Engineer: The target is a bacterial DNA-(apurinic or apyrimidinic site) lyase: MGPEPLSVDFTADYLHDALCGSKRSVKTALMDSRIVVGVGNIYANEALFHCGIAPQRPAGALSREEWKRVTESVIRVLQQAIRKGGTTLNDFRNGLGEPGFFQADLAVYDQEEQPCRRCGRPICRVVLQGRSTFYCPVCQK

The starting antibody Fv, numbered sequentially along each chain, is: VH: QVQLQQPGSELVRPGASVKLSCKASGYDLIDIGIHWVKQRPGQGLEWIGNIYAEYGRINYNEKFKRKATLTVDTSSNTAYMELSSLTSEDSAVYFCTVFKGSYWGQGTSVTVSS VL: DVVMTQTPLSLPVSLGDQASISCRSSQSLLGKSGKTWLHWYLQKPGQSPKLLIYKVSNRFSGVPDRFSGSGSGTDFTLKISRVEAEDLGVYFCSQQRTRPPTFGGGTKLEIK

Structure prediction before any mutation:
């Protein structure tokens, strides 16, 4: 299985090499436990917003610099979720750590049509691999 | 859990300005949006605006755009709202709130007295 | 701005009664995803508002099951199945679909 996101093995170089040539969306790749363990749907959506990457992008099209932004964002989002006391690290690894709507101050997840906190444009929803995906079409490229 | 501390009251003269504070603990204000809400006695609630300090984005209700100024001091983890050119219409309780109204400060009662 | 109209303005009850509060918006609060951005708050005397119900019918953490919300589009209802003394105060509906967020004028739930 893939590395845990808070381990030293979860790096931009690792992701770039593991996903080179992949046609899957970056969002779908982040949720694949063979790539990285413990990134659930809520936090995949949130991480891609905070690093400005569109969830539909083919994973193989991301540069090393873009993967650096993704990696840092995933780590930050997960660390903040654990620090808020809404989950343990173990719950998070099992996909059980989901913040409540009001407790996590979610930027995009389940916020369709609400104004983007960064630019004010309405948040969009798309379905990727059977999962709701939320993003800002202006801030995420 | 997040806690928001506001002073209980402010007595101010007409025409003056007042700067209301909202000190957060348990969460960093750089990471969340802070909202301000006005309530006059026996009246409903009015949204004044919000601030996302990380992005420098401030949104005002048009009604308050020339009345209120929102800032955040991330080093002290304190949000501020300055109200200018005070009149009796500004006498109210002012709340700060986070997580879309899940947690509220206790409110500051502002009294504008001639 | 979306106008939120609550009825009644005052609702006197006896403890143990069922209570029903109506909220109407001047525009539909139904979003494209089928989510409806209508929330209910309770403000007890001398306190800040507290969230009761979000997105029409979802009880916030710690809210007793005697509170329920319903409605769609422009017409919404908050019901309390058996009023207790701790339920007394002013109830507000709020919309967060359209900026600025707006609130109803409030309904005071009080003892007869």
């Amino acid at each position: 299985m893939g590395p845990e996101p808070l381990s030293v093995d979860f790096t931009a170089d690792y992701l770039h090499d593991a996903l080179c040539g992949s046609k899957r969306s970056v969002k779908t790749a982040l949720m694949d436990s063979r790539i990285v363990v413990g990134v659930g749907n809520i936090y995949a959506n949130e991480a891609l917003f905070h690093c400005g990457i569109a969830p539909q992008r083919p994973a193989g099209a991301l540069s090393r610099e873009e993967w650096k932004r993704v990696t840092e964002s995933v780590i930050r989002v997960l660390q903040q979720a654990i620090r808020k006391g809404g989950t343990t690290l173990n719950d998070f690894r099992n996909g059980l750590g989901e913040p409540g709507f009001f407790q996590a101050d979610l930027a995009v997840y389940d916020q369709e049509e609400q104004p983007c906190r960064r630019c004010g444009r309405p948040i969009c929803r798309v379905v990727l691999q059977g999962r709701s995906t939320f993003y800002c079409p202006v801030c995420q490229k | 859990q997040v806690q928001l501390q506001q002073p209980g009251s402010e007595l101010v003269r007409p025409g003056a300005s007042v700067k209301l504070s909202c000190k957060a603990s348990g969460y960093d204000l750089i990471d969340i949006g802070i909202h301000w809400v006005k309530q006059r006695p026996g009246q409903g609630l009015e949204w004044i605006g919000n601030i996302y300090a990380e992005y420098g984005r401030i949104n005002y209700n048009e009604k308050f755009k020339r009345k209120a100024t929102l800032t955040v001091d991330t080093s002290s983890n304190t949000a501020y709202m300055e109200l200018s050119s005070l009149t009796s219409e500004d006498s109210a309780v002012y709340f700060c709130t986070v997580f879309k109204g899940s947690y509220w400060g206790q409110g500051t009662s502002v009294t504008v007295s001639s | 701005d979306v106008v939120m109209t609550q009825t009644p303005l005052s609702l006197p009850v006896s403890l143990g009664d069922q209570a029903s509060i109506s909220c109407r918006s001047s525009q539909s609060l139904l979003g494209k995803s089928g989510k409806t951005w209508l929330h209910w708050y309770l403000q007890k005397p001398g306190q800040s508002p507290k969230l009761l119900i979000y997105k029409v019918s979802n009880r916030f953490s710690g809210v007793p099951d005697r509170f329920s919300g319903s409605g769609s589009g422009t017409d919404f209802t908050l019901k309390i199945s058996r009023v207790e003394a701790e339920d007394l105060g002013v109830y507000f509906c709020s919309q967060q679909r359209t900026r600025p967020p707006t609130f109803g004028g409030g309904t005071k739930l009080e003892i007869k």

All structures and binding outcomes here come from computation rather than measurement.

The first step combines VH Y27R and Y52T with VL S33G and F60V. What happens?

Analyst: A large predicted loss. In the starting design, VH Tyr27 rests against target Lys84, VH Tyr52 against target Arg117 and VL Ser33 against target Glu112, while VL Phe60 has no stable contact. The variant cannot be placed reliably, but removing two contacting rings and putting arginine beside a lysine are plausible causes.

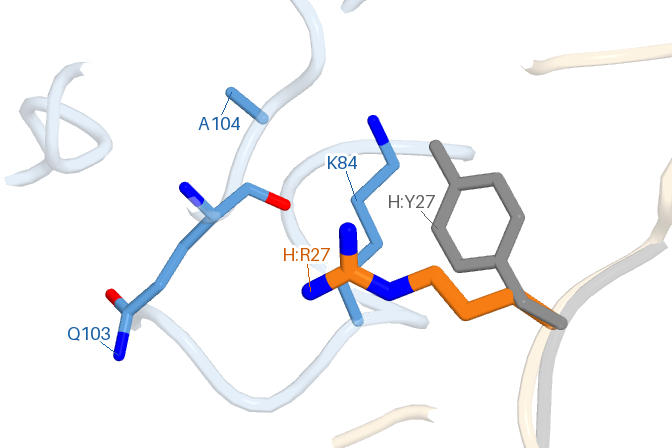
VH Y27R near target Lys84, Gln103 and Ala104, with old side chains gray, new ones orange and target residues blue throughout. Throughout, dashed lines are the polar contacts of just the one model drawn; a bond that most other predictions lack is treated as absent in the text.

Engineer: What about VL K32Y and K35Y, in CDR-L1?

Analyst: They are predicted to weaken binding. VL Lys32 lies against target Glu113 with a backbone hydrogen bond, and VL Lys35 forms a salt bridge with target Asp110. The new binding mode is uncertain, though losing both positive charges probably suits this acidic loop poorly.

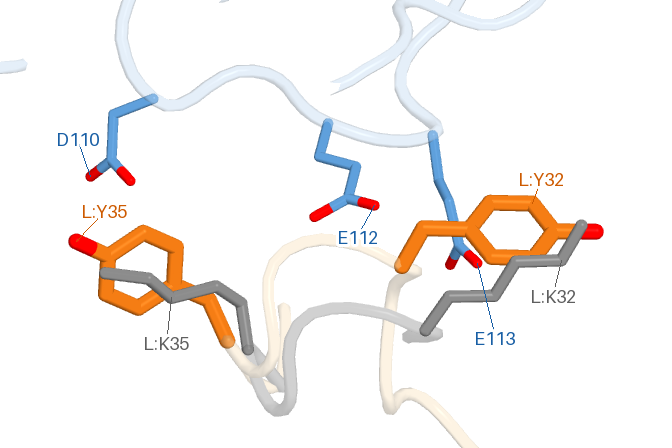
VL K32Y and K35Y with target Asp110, Glu112 and Glu113.

Engineer: And VH D31S with VL Y54G?

Analyst: The pair is predicted to be deleterious. VH Asp31 pairs with target Arg76 and hydrogen-bonds to Gln80, whereas serine only grazes target Arg117. Glycine also gives up the contact between VL Tyr54 and target Phe102. We keep the starting design.

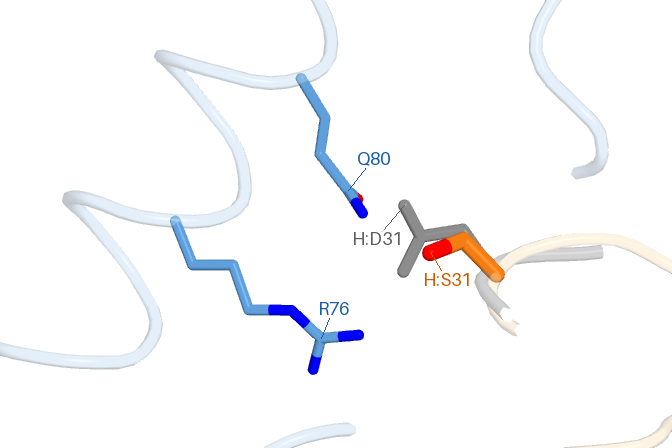
VH D31S with target Arg76 and Gln80.

Engineer: How do VL W37R and R99I fare?

Analyst: They bring a large predicted gain and become the current lead. VL Trp37, in the framework, leans on target Phe101 and Gln114. Arginine keeps the Gln114 contact and hydrogen-bonds to the backbone of target Asp110, in a loop whose acidity should welcome it. VL Ile99 packs against target Pro115, which the old arginine only brushes, and VH Asp31 adds a salt bridge to target Lys84. Either substitution could be responsible.

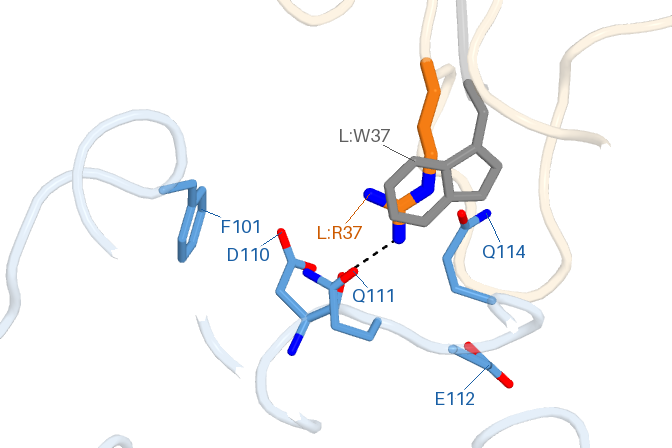
VL W37R with target Phe101, Asp110, Glu112 and Gln114.

Engineer: On that background, what do VH D31S and R57E do?

Analyst: They are predicted to diminish binding sharply. Serine forfeits the salt bridges to target Arg76 and Lys84. VH Glu57 pairs with target Arg118 but loses the arginine's contact with Cys119. The antibody shifts, and VH Tyr55 comes off target Arg117 and Arg118, so one new charge pair seems poor compensation.

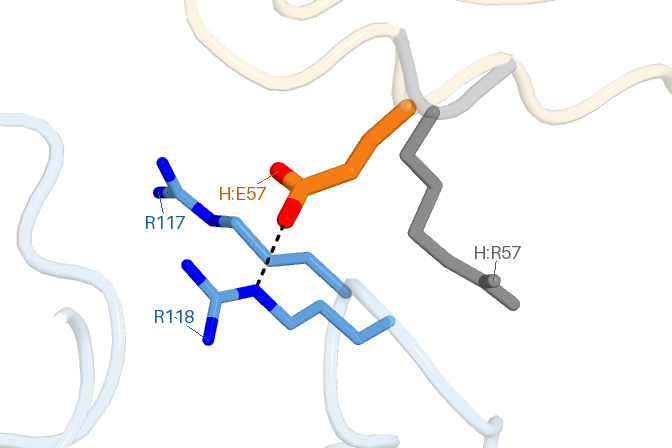
VH R57E with target Arg117 and Arg118.

Engineer: Next, VH Y55L and S102G with VL K32R and Y54S?

Analyst: A predicted loss. VH Tyr55 hydrogen-bonds to target His50 and lies against Arg117 and Arg118; leucine, lacking the ring and hydroxyl, retains only Arg118. VL Ser54 loses target Phe102, and VH Gly102 drops the serine's faint contacts. VL Arg32 holds target Glu113 as lysine does, making it a less likely cause.

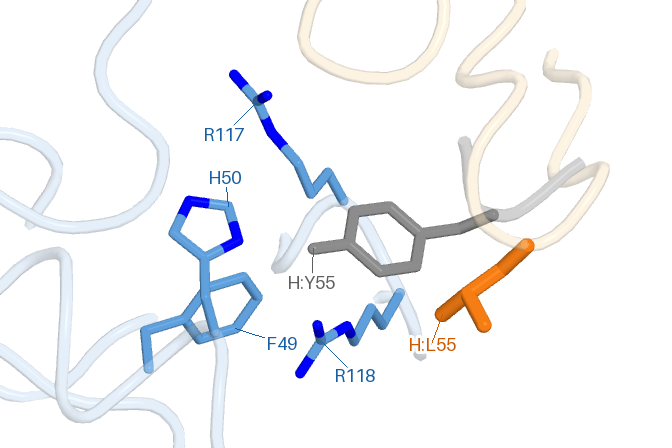
VH Y55L with target Phe49, His50, Arg117 and Arg118.

Engineer: What about VH Y55K with K100N?

Analyst: This is predicted to weaken binding greatly, and no dependable structure emerges. Lysine at VH 55 would face two target arginines, which may repel it. Asparagine may be too short to replace VH Lys100 in CDR-H3, which touches target Phe102 and hydrogen-bonds to Gln111.

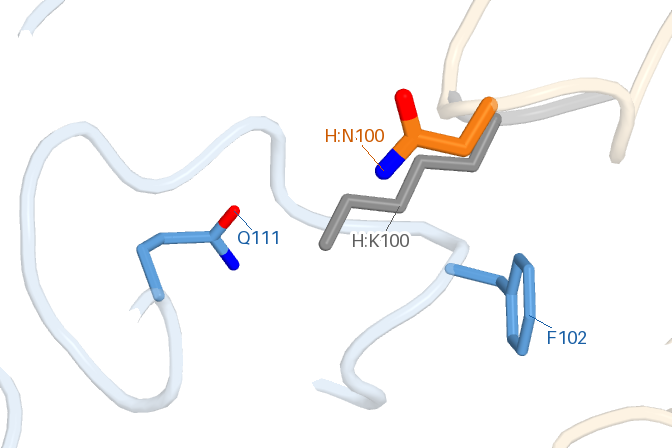
VH K100N with target Phe102 and Gln111.

Engineer: And VH Y52Q and Y55N with VL G31E and Q96L?

Analyst: These are predicted to be deleterious. The antibody binds differently, with VH Gln52 hydrogen-bonding to the backbone of target Gly95, VH Asn55 grazing target Arg93, and VL Glu31 against target Gly86. VL Leu96 lacks the glutamine's backbone hydrogen bond to target Gln114. The two tyrosines may help hold the original site around target Arg117.

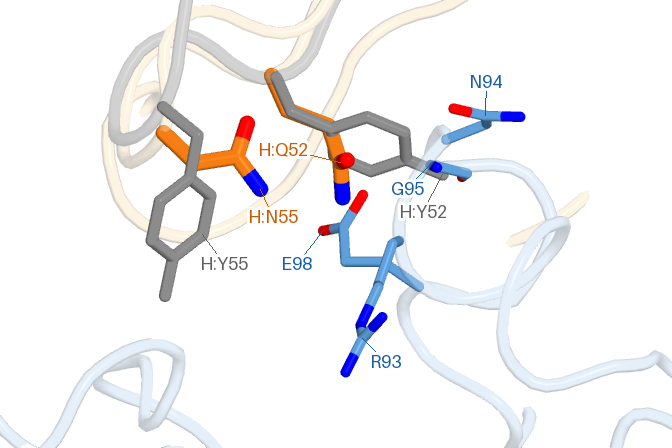
VH Y52Q and Y55N with target Arg93, Asn94, Gly95 and Glu98.

Engineer: How about VH D31F with F99G?

Analyst: They are predicted to strengthen binding, and both carry forward. VH Phe31 trades the aspartate's salt bridges and hydrogen bond for packing against target Arg76 and Gln80, whose long side chains can support a ring. VH Gly99 only skims the surface where phenylalanine contacts target Gln103, Ala104 and Asp105. Shedding that bulk may let the antibody settle better, and VH Tyr27 now also packs against target Gln80.

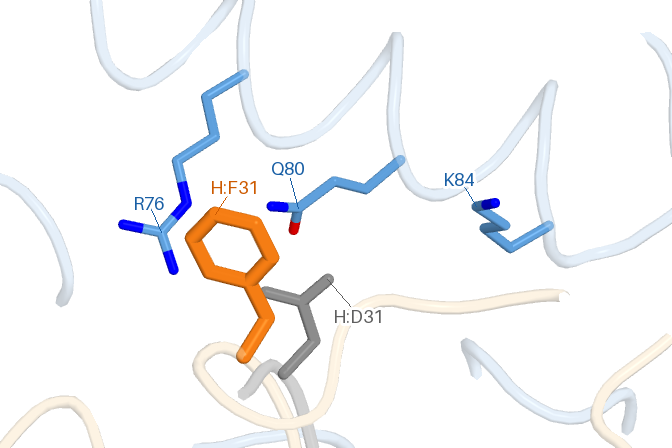
VH D31F with target Arg76, Gln80 and Lys84.

Engineer: What follows from VH Y27E and G33N with VL G31R and S33Y?

Analyst: A large predicted loss, with no trustworthy placement. In the current lead, VH Tyr27 spans target Gln80, Lys84 and Phe101, a role glutamate may fill poorly. VH Gly33 and VL Gly31 sit near target Asp105 and Glu113 respectively, and VL Ser33 hydrogen-bonds to target Glu112. Enlarging all three could crowd the interface.

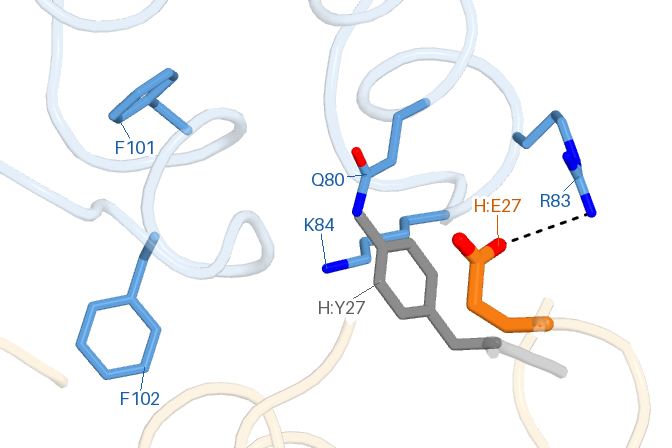
VH Y27E with target Gln80, Lys84 and Phe101.

Engineer: And VH R57L with VL K35T?

Analyst: They are predicted to be neutral, so the current lead stays. Leucine keeps target Arg117 but loses Cys119 and Gly120, and threonine gives up the salt bridge to target Asp110. A new bridge between VH Asp28 and target Arg83 may compensate. Neither old side chain appears indispensable.

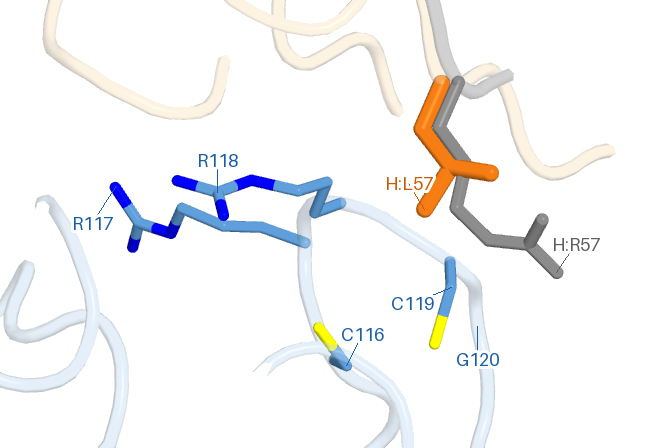
VH R57L with target Arg117, Arg118, Cys119 and Gly120.

Engineer: What about VH F31L and G99I?

Analyst: The pair is predicted to diminish binding. VH Leu31 keeps target Gln80 but loses Arg76. VH Ile99 packs against target Gln103 and Asp105, while VH Tyr27 loses its packing on target Gln80 and VH Tyr103 leaves target Phe101. Added bulk at VH 99 may displace useful neighbors.

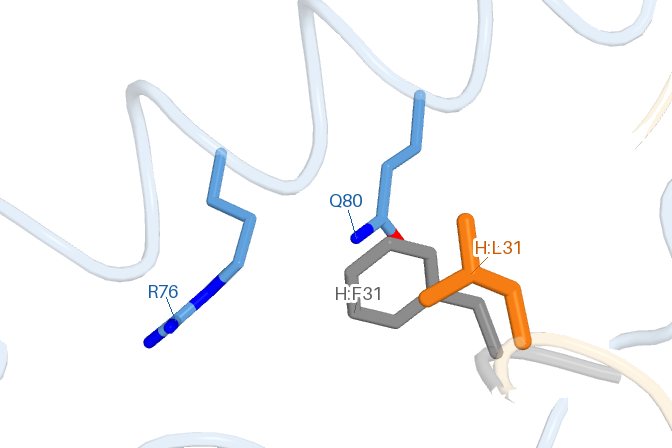
VH F31L with target Arg76 and Gln80.

Engineer: Next, VH L29V with VL Y54R, T98G and P100E?

Analyst: A predicted gain, and all four join the current lead. Their own contacts explain little: VL Arg54 loses the tyrosine's contact with target Pro99, VL Gly98 just brushes target Gln114 and Pro115, and the other two make no lasting contact. The benefit may be indirect, as salt bridges form from VH Asp28 to target Lys84 and from VH Lys100 to target Asp105, although VL Arg97 loses its bridge to target Glu113.

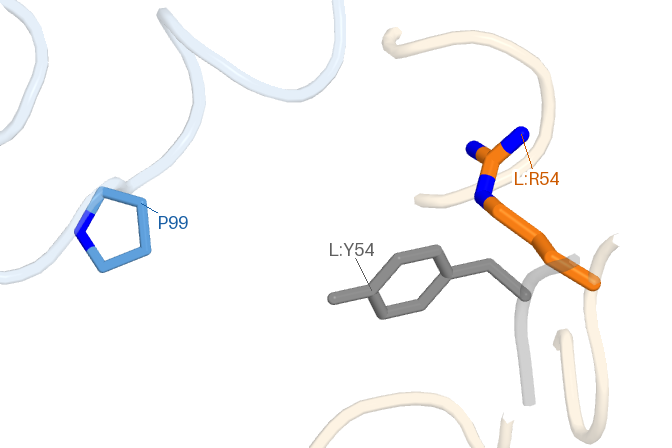
VL Y54R with target Pro99.

Engineer: How do VH F31W and VL K35R compare?

Analyst: They are predicted to leave binding about unchanged and are not kept. Tryptophan stays against target Arg76 but loses Gln80. VL Arg35 preserves the lysine's salt bridges to target Asp110 and Glu112, as expected when the charge is conserved.

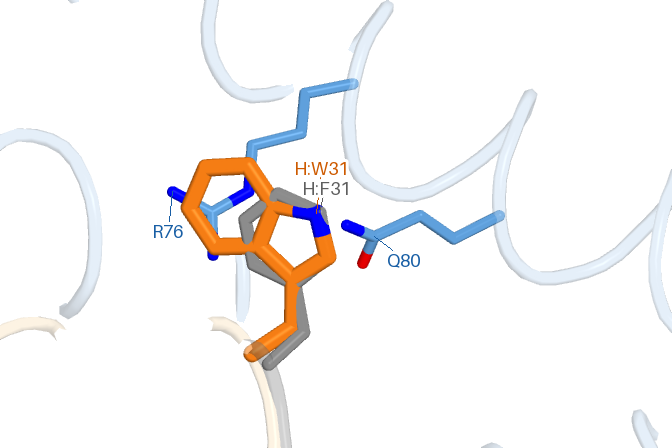
VH F31W with target Arg76 and Gln80.

Engineer: And VH Y52L with R57Y?

Analyst: They are predicted to be strongly deleterious, leaving the binding mode unresolved. VH Tyr52 rests on target Arg117, while VH Arg57 runs along target Arg117 to Cys119 and hydrogen-bonds to the Cys119 backbone. Since leucine at VH 57 is tolerated earlier, I suspect the lost ring at 52 or a poorly fitting one at 57.

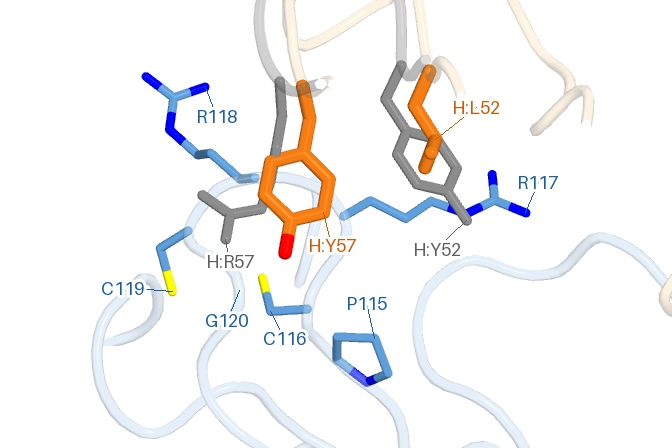
VH R57Y and Y52L with target Pro115 through Gly120.

Engineer: What do VH G99P and VL I99Q do?

Analyst: They are predicted to weaken binding. VH Pro99 contacts target Asp105, but neighboring VH Lys100 abandons target Asp105, Leu106 and Gln111 for Gln103 and Ala104, perhaps because proline constrains the loop. Polar VL Gln99 only grazes target Pro115, where isoleucine packs.

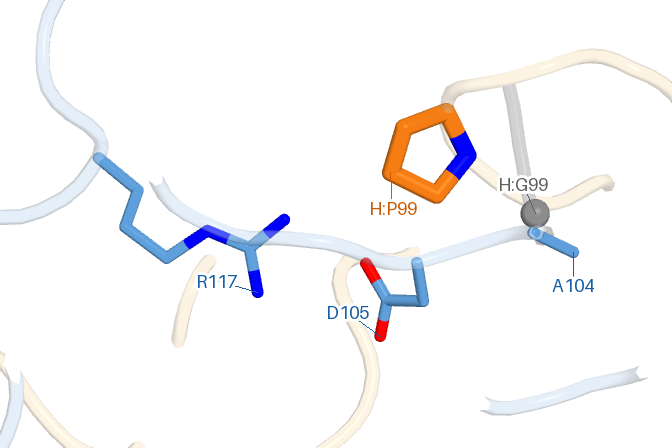
VH G99P with target Ala104, Asp105 and Arg117.

Engineer: Which design is best overall?

Analyst: The one carrying VH L29V, D31F and F99G with VL W37R, Y54R, T98G, R99I and P100E. It shows a large predicted gain over the start, with a confidently modelled interface: VH: QVQLQQPGSELVRPGASVKLSCKASGYDVIFIGIHWVKQRPGQGLEWIGNIYAEYGRINYNEKFKRKATLTVDTSSNTAYMELSSLTSEDSAVYFCTVGKGSYWGQGTSVTVSS VL: DVVMTQTPLSLPVSLGDQASISCRSSQSLLGKSGKTRLHWYLQKPGQSPKLLIRKVSNRFSGVPDRFSGSGSGTDFTLKISRVEAEDLGVYFCSQQRGIEPTFGGGTKLEIK

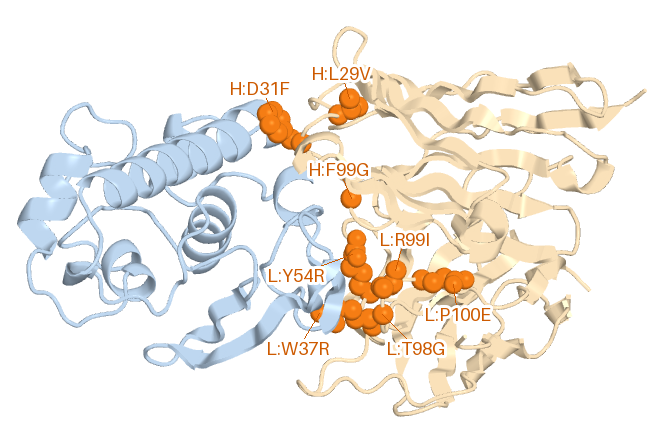
The final complex, with the target pale blue, the binder pale orange and side chains that differ from the start as orange spheres.

Engineer: So what does this target want from a binder?

Analyst: The predictions favor aromatic residues against its basic surfaces: VH Tyr52 and Tyr55 at target Arg117, with Tyr55 also reaching His50 and Arg118; VH Tyr27 at target Lys84 and Phe101; and phenylalanine or tryptophan at VH 31 against target Arg76. They favor positive charge toward its acidic loops, with VL Arg37, Lys35 and Lys55 around target Asp110 and Glu112, and VH Lys100 at target Asp105. Glycine suits VH 99, and hydrophobic VL Ile99 suits target Pro115.

They disfavor replacing those three tyrosines, putting serine at VH 31, filling or stiffening VH 99, and removing both CDR-L1 lysines, whereas VH 57 and VL 35 tolerate some change. Because every step combines substitutions, these preferences for individual positions remain inferences.